Client: The target is a HigA2-like helix-turn-helix domain-containing protein from Gammaproteobacteria.

Target sequence: MNRVEGVSLVFQINFTVKPHKQKDMIHALMNHSGLMLSDLAVLIGFSIEKMRAVFLREDFFNEEEALKLVQCFCMAFGE

Starting nanobody, numbered sequentially: DVQLQESGGGLVQAGGSLRLSCAASGSLSSQPMRGWWRQAPGKEREFVARISDGEGDLLADSVKGRFTISIDSAENTLALQMNRLKPEDTAVYYCFALKRKMYWGQGTQVTVSS

Folding the sequences together gives this model.
Amino acid sequence: MNRVEGVSLVFQINFTVKPHKQKDMIHALMNHSGLMLSDLAVLIGFSIEKMRAVFLREDFFNEEEALKLVQCFCMAFGE
Amino acid sequence: DVQLQESGGGLVQAGGSLRLSCAASGSLSSQPMRGWWRQAPGKEREFVARISDGEGDLLADSVKGRFTISIDSAENTLALQMNRLKPEDTAVYYCFALKRKMYWGQGTQVTVSS
Repeated sequence: MNRVEGVSLVFQINFTVKPHKQKDMIHALMNHSGLMLSDLAVLIGFSIEKMRAVFLREDFFNEEEALKLVQCFCMAFGE
Repeated sequence: DVQLQESGGGLVQAGGSLRLSCAASGSLSSQPMRGWWRQAPGKEREFVARISDGEGDLLADSVKGRFTISIDSAENTLALQMNRLKPEDTAVYYCFALKRKMYWGQGTQVTVSS
């Protein structure tokens, strides 16, 4: 997908769920919402254990889970 | 901004039903995540349910099959239908909306007598 020069920003945006970004997105959601990590996990629909592990960079969300995180992020910060 | 007001709380016997409503003043023209949290005396607040147009509904395991969350799009009113109520459902119920920031209602008391 990224082999062609001038690939649209839409294709580049599709990579926003990279593992190293997941902690930062969780942190931003906590700050935006004012929720503790465990409450945020429950709100999005993740187990508290998985959310904590990703926040500590001990684990990562798969593609489906990362999409849920991105959707919540976009709803909170998007217009 | 947005102000949220709950209604529909009250006293009900175990096994009964209540329907909570949450009205918003101001505009929620974009698609915020909306839902309900509850807090019983001496306990930490507990997630109950949330809904959004893009992701549908999510309910806490403790209320699945008994509670239903919905939005009346014409009136921009959030509802929580609570069936087969138990004494452990006794709490103050707060509606919330998440769009750019977190908005909370004032809360409505639900008391379920045994």

Consultant: Every structure and binding effect here is a computed prediction, not a measurement.

Client: The first step is L98S in the binder's CDR3, where leucine grazes target S33 and L43. Would the modelled grip be firmer?

Consultant: No, less firm, and no reliable pose emerges. The site may need nonpolar bulk. The starting design remains the template for the next mutation.

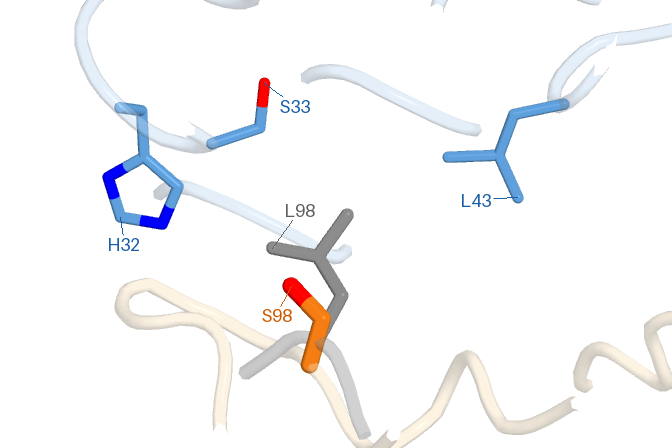
L98S overlaid on the earlier pose near target H32, S33 and L43, with the old side chain gray, the new orange and target residues blue. Throughout, dashed lines are the polar contacts of just the one model drawn; the text counts only contacts that most of the models share.

Client: In CDR2, S52 rests against target M75. Is S52M predicted to bind more strongly?

Consultant: Yes. Methionine reaches target C72 as well, probably covering more nonpolar surface. Binder E55 and K99 also gain salt bridges to target K68 and E79, respectively. S52M joins the template.

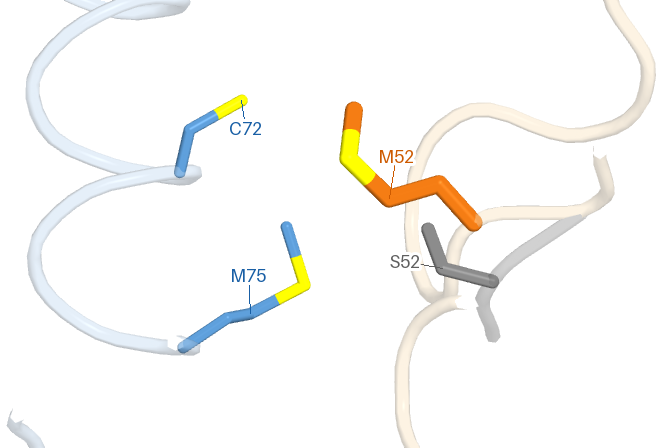
S52M with target C72 and M75.

Client: L98 now just brushes target H32. Up, down or flat: predicted binding after L98F?

Consultant: Up. The ring sits against target L29, H32, S33 and A76, apparently filling space leucine leaves empty. We keep it.

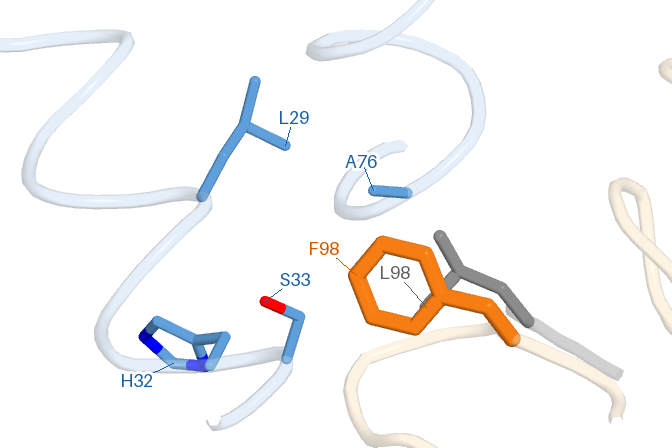
L98F with target L29, H32, S33 and A76.

Client: R100 in CDR3 forms a salt bridge with target E79, and its backbone hydrogen-bonds to H32 and A76. What is the expected effect of R100Y?

Consultant: Enhanced binding, so it enters the template. Tyrosine gives up the salt bridge but keeps the backbone bonds, contacts target F77 and bonds to G78's backbone. Binder K99 gains bonds to the target backbone at M75 and G78, so the benefit may come from the loop settling differently.

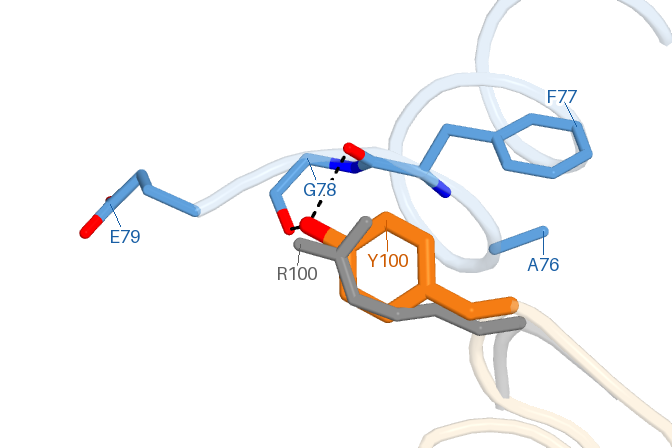
R100Y with target A76, F77, G78 and E79.

Client: M102 in CDR3 lies against target S33 and L35. Would M102S give a firmer hold in the model?

Consultant: Yes, firmer. Serine still touches S33 and adds a hydrogen bond to its backbone, though binder Y100 loses its bond to target G78. A small polar group seems to suit this spot. M102S carries forward.

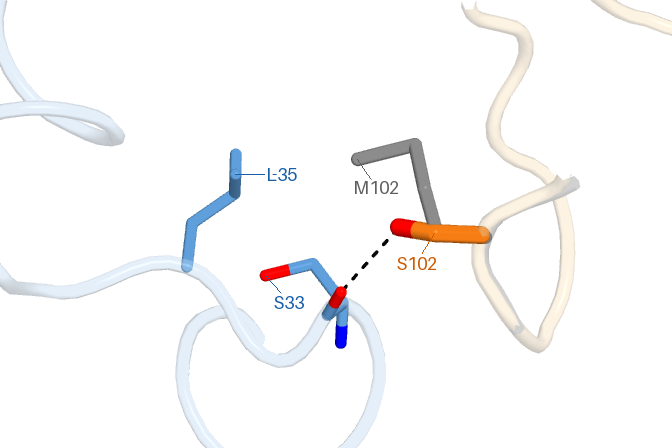
M102S with target S33 and L35.

Client: Is S102A, removing that serine's hydroxyl beside target S33, predicted to bind more strongly?

Consultant: No, more weakly. A backbone bond to target H32 appears, but the bond to S33 goes, and binder F47 leaves target L43. The hydroxyl probably matters, so serine stays.

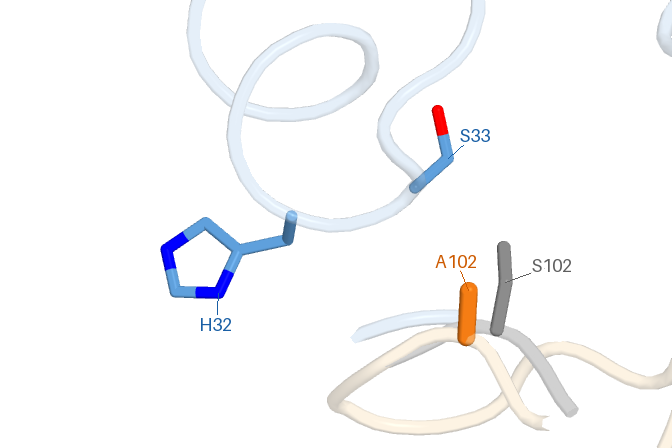
S102A with target H32 and S33.

Client: And S102N, at the same S33 contact: is predicted binding up, down or flat?

Consultant: Sharply down. Asparagine bonds to the backbones of both target H32 and S33, yet binder F47 and F96 lose touch with target L43. The larger side chain may disturb packing elsewhere.

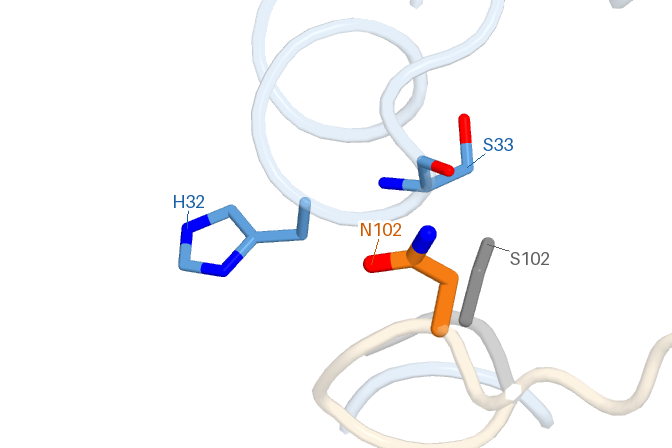
S102N with target H32 and S33.

Client: F98 sits among target L29, H32, S33 and A76. What should we expect from F98Y?

Consultant: Greatly diminished binding is predicted, with no dependable pose. The added hydroxyl plausibly lacks room or a hydrogen-bond partner. Phenylalanine stays.

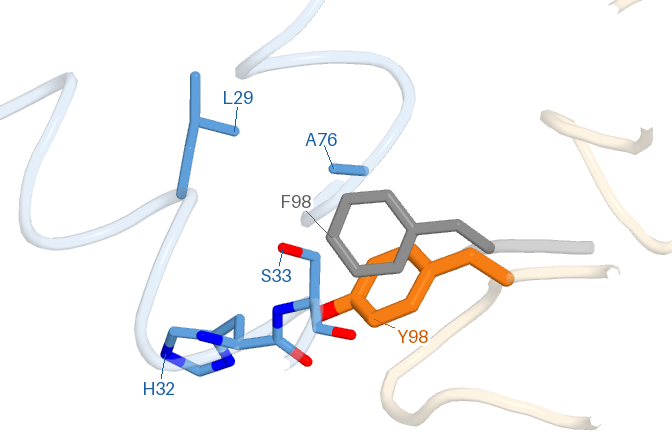
F98Y with target L29, H32, S33 and A76.

Client: Back to S102 and its bond to target S33. Would S102H hold more firmly in the prediction?

Consultant: No, far less firmly, and the binder cannot be placed with confidence. A ring is probably too bulky here.

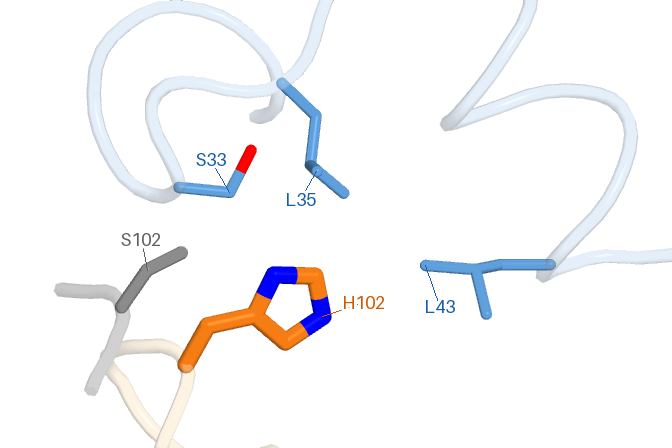
S102H with target S33, L35 and L43.

Client: Y100 touches target F77 and bonds backbone to backbone with A76. Is Y100F predicted to bind more strongly?

Consultant: No, it appears comparable. Both contacts survive, suggesting the hydroxyl contributes little. The template keeps tyrosine.

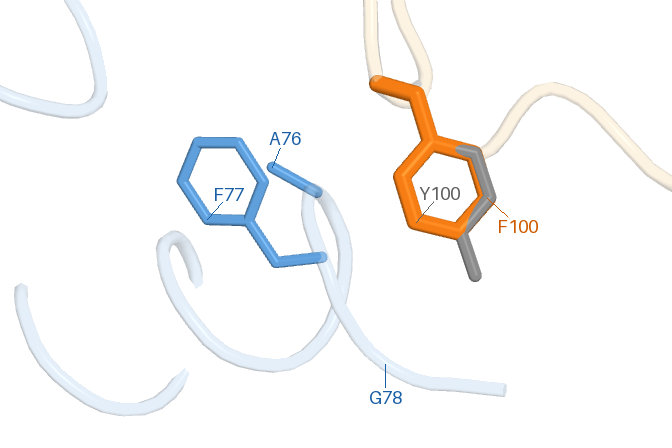
Y100F with target A76, F77 and G78.

Client: R50 in CDR2 rests on target L43, bonds to the backbones of L43 and I44, and sits near the like-charged K68. Up, down or flat for R50N?

Consultant: Flat, as predicted. Asparagine retains the L43 contacts and removes the charge repulsion, but the I44 bond goes, as does binder E55's salt bridge to K68. These changes may cancel. Arginine stays.

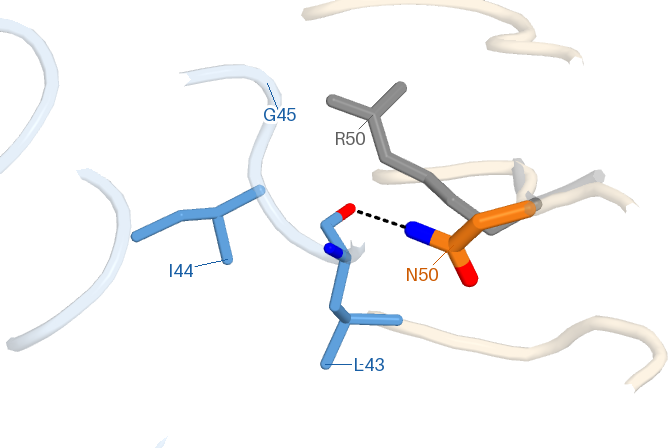
R50N with target L43, I44 and G45.

Client: K101 in CDR3 makes only glancing contact with target H32. What is the expected effect of K101N?

Consultant: Much weaker binding is expected. Asparagine also just grazes H32, but the pose shifts and binder F47 loses target L43. The residue's own contacts don't explain this. Lysine stays.

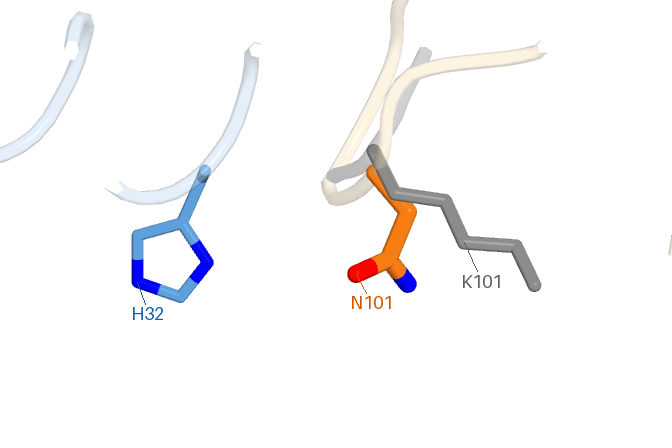
K101N with target H32.

Client: M33 in the binder's CDR1 currently lies against target C72 and A76. Would M33I tighten the modelled hold?

Consultant: Yes. Isoleucine touches target L43, M75 and A76, and its branched shape may fit between them better. Binder Y100 regains its bond to target G78, while E55's salt bridge to target K68 is lost. M33I joins the template.

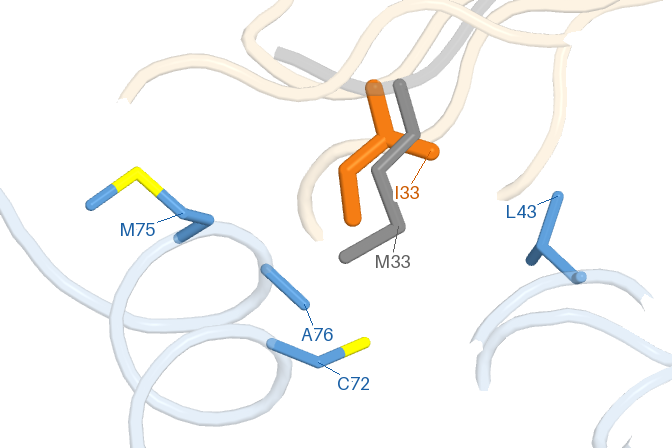
M33I with target L43, C72, M75 and A76.

Client: F98 still contacts target L29, H32, S33 and A76. Is F98M predicted to bind more strongly?

Consultant: No, far more weakly. Of those four, methionine keeps only S33, and binder M52 loses target C72. A flexible nonpolar chain seems a poor substitute for the ring.

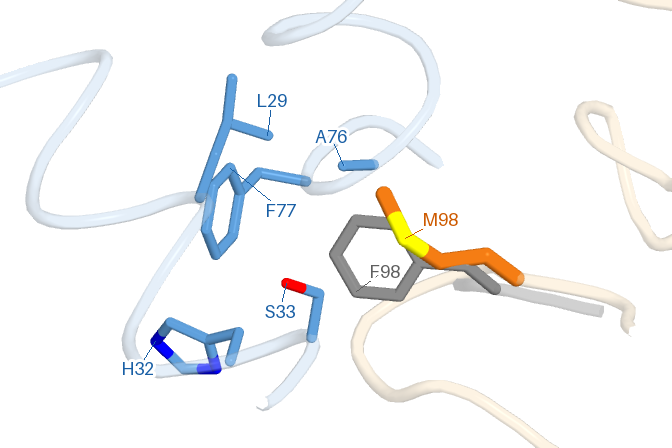
F98M with target L29, H32, S33, A76 and F77.

Client: Y100 touches target F77 and hydrogen-bonds to H32, A76 and G78. Does predicted binding go up, down or stay flat after Y100G?

Consultant: Flat. Only the backbone bond to A76 remains, so the ring appears dispensable. The earlier gain may owe more to removing arginine than to adding tyrosine. The template is unchanged.

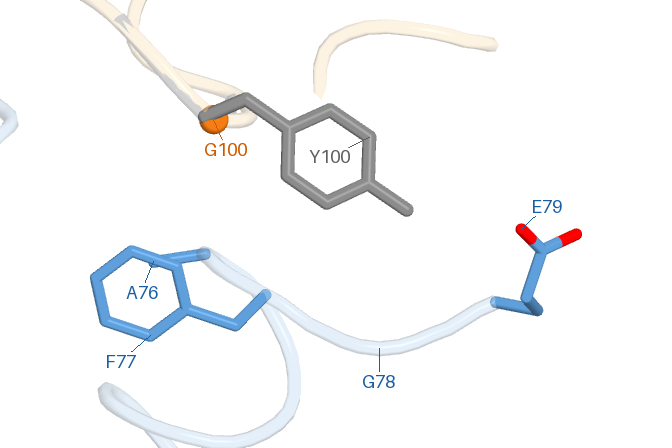
Y100G with target A76, F77, G78 and E79.

Client: S102 still bonds to the backbone of target S33. What is expected of S102R?

Consultant: A large predicted loss of binding. Arginine touches S33 without the hydrogen bond, and is probably too large to fit comfortably.

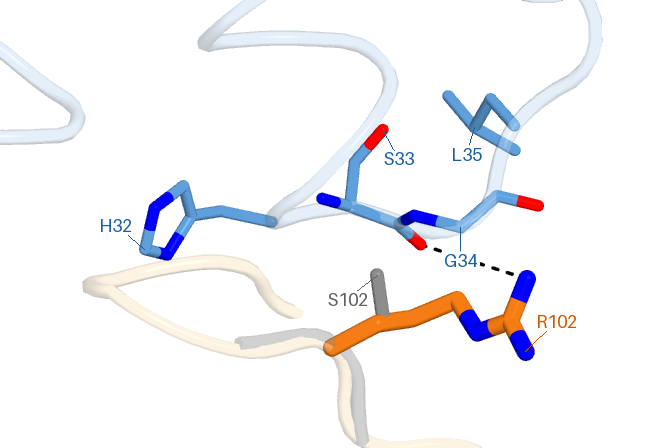
S102R with target H32, S33, G34 and L35.

Client: R50 still rests on target L43 and bonds to the L43 and I44 backbones. Would R50Q hold more firmly in the model?

Consultant: No, much less firmly, with no trustworthy pose. Glutamine may miss the backbone bond that arginine and asparagine both make, though asparagine's result comes from an earlier template. Arginine stays.

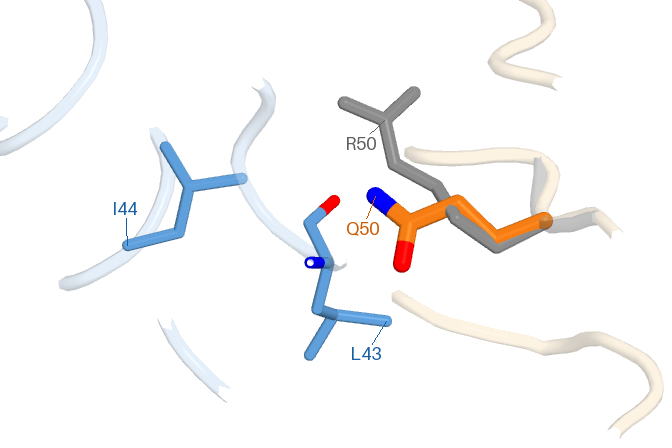
R50Q overlaid on the earlier pose, with target L43 and I44.

Client: Which design comes out best overall?

Consultant: The template carrying M33I+S52M+L98F+R100Y+M102S. It is predicted to bind far better than the start, with a confidently modelled interface.

Final sequence: DVQLQESGGGLVQAGGSLRLSCAASGSLSSQPIRGWWRQAPGKEREFVARIMDGEGDLLADSVKGRFTISIDSAENTLALQMNRLKPEDTAVYYCFAFKYKSYWGQGTQVTVSS

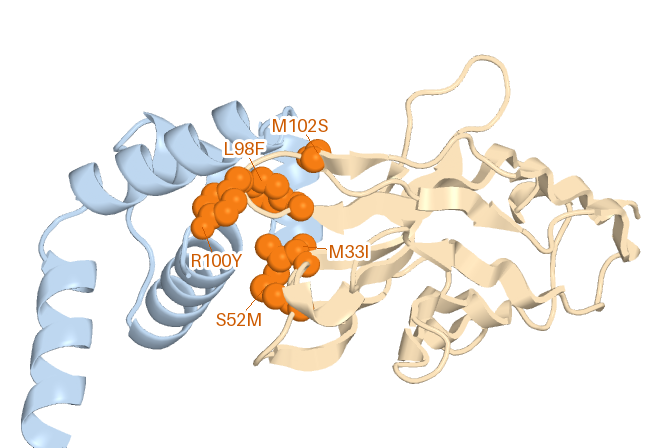
The final complex, target pale blue and binder pale orange, with side chains changed from the start as orange spheres.

Client: What does this target want from a binder?

Consultant: The predictions favor nonpolar coverage of its helices, edged with hydrogen bonds to its backbone. Binder F98 fits against target L29, H32, S33 and A76, where a plain aromatic ring beats everything else tried. Binder I33 and M52 supply nonpolar chains for the surface around target C72, M75 and A76. Binder F47 and F96 cover target L43, and framework W37 and W104 cover L35, though these four are untested by mutation.

At the edges, binder position 102 favors serine, small and able to bond to target S33's backbone. Position 50 favors arginine or asparagine, which both reach target L43's backbone. Position 100 bonds through its own backbone to target A76 and accepts tyrosine, phenylalanine or glycine. Salt bridges to target K68 and E79 appear expendable.

The predictions argue against hydroxyls or flexible chains at binder position 98, alanine or larger side chains at 102, glutamine at 50 and asparagine at 101.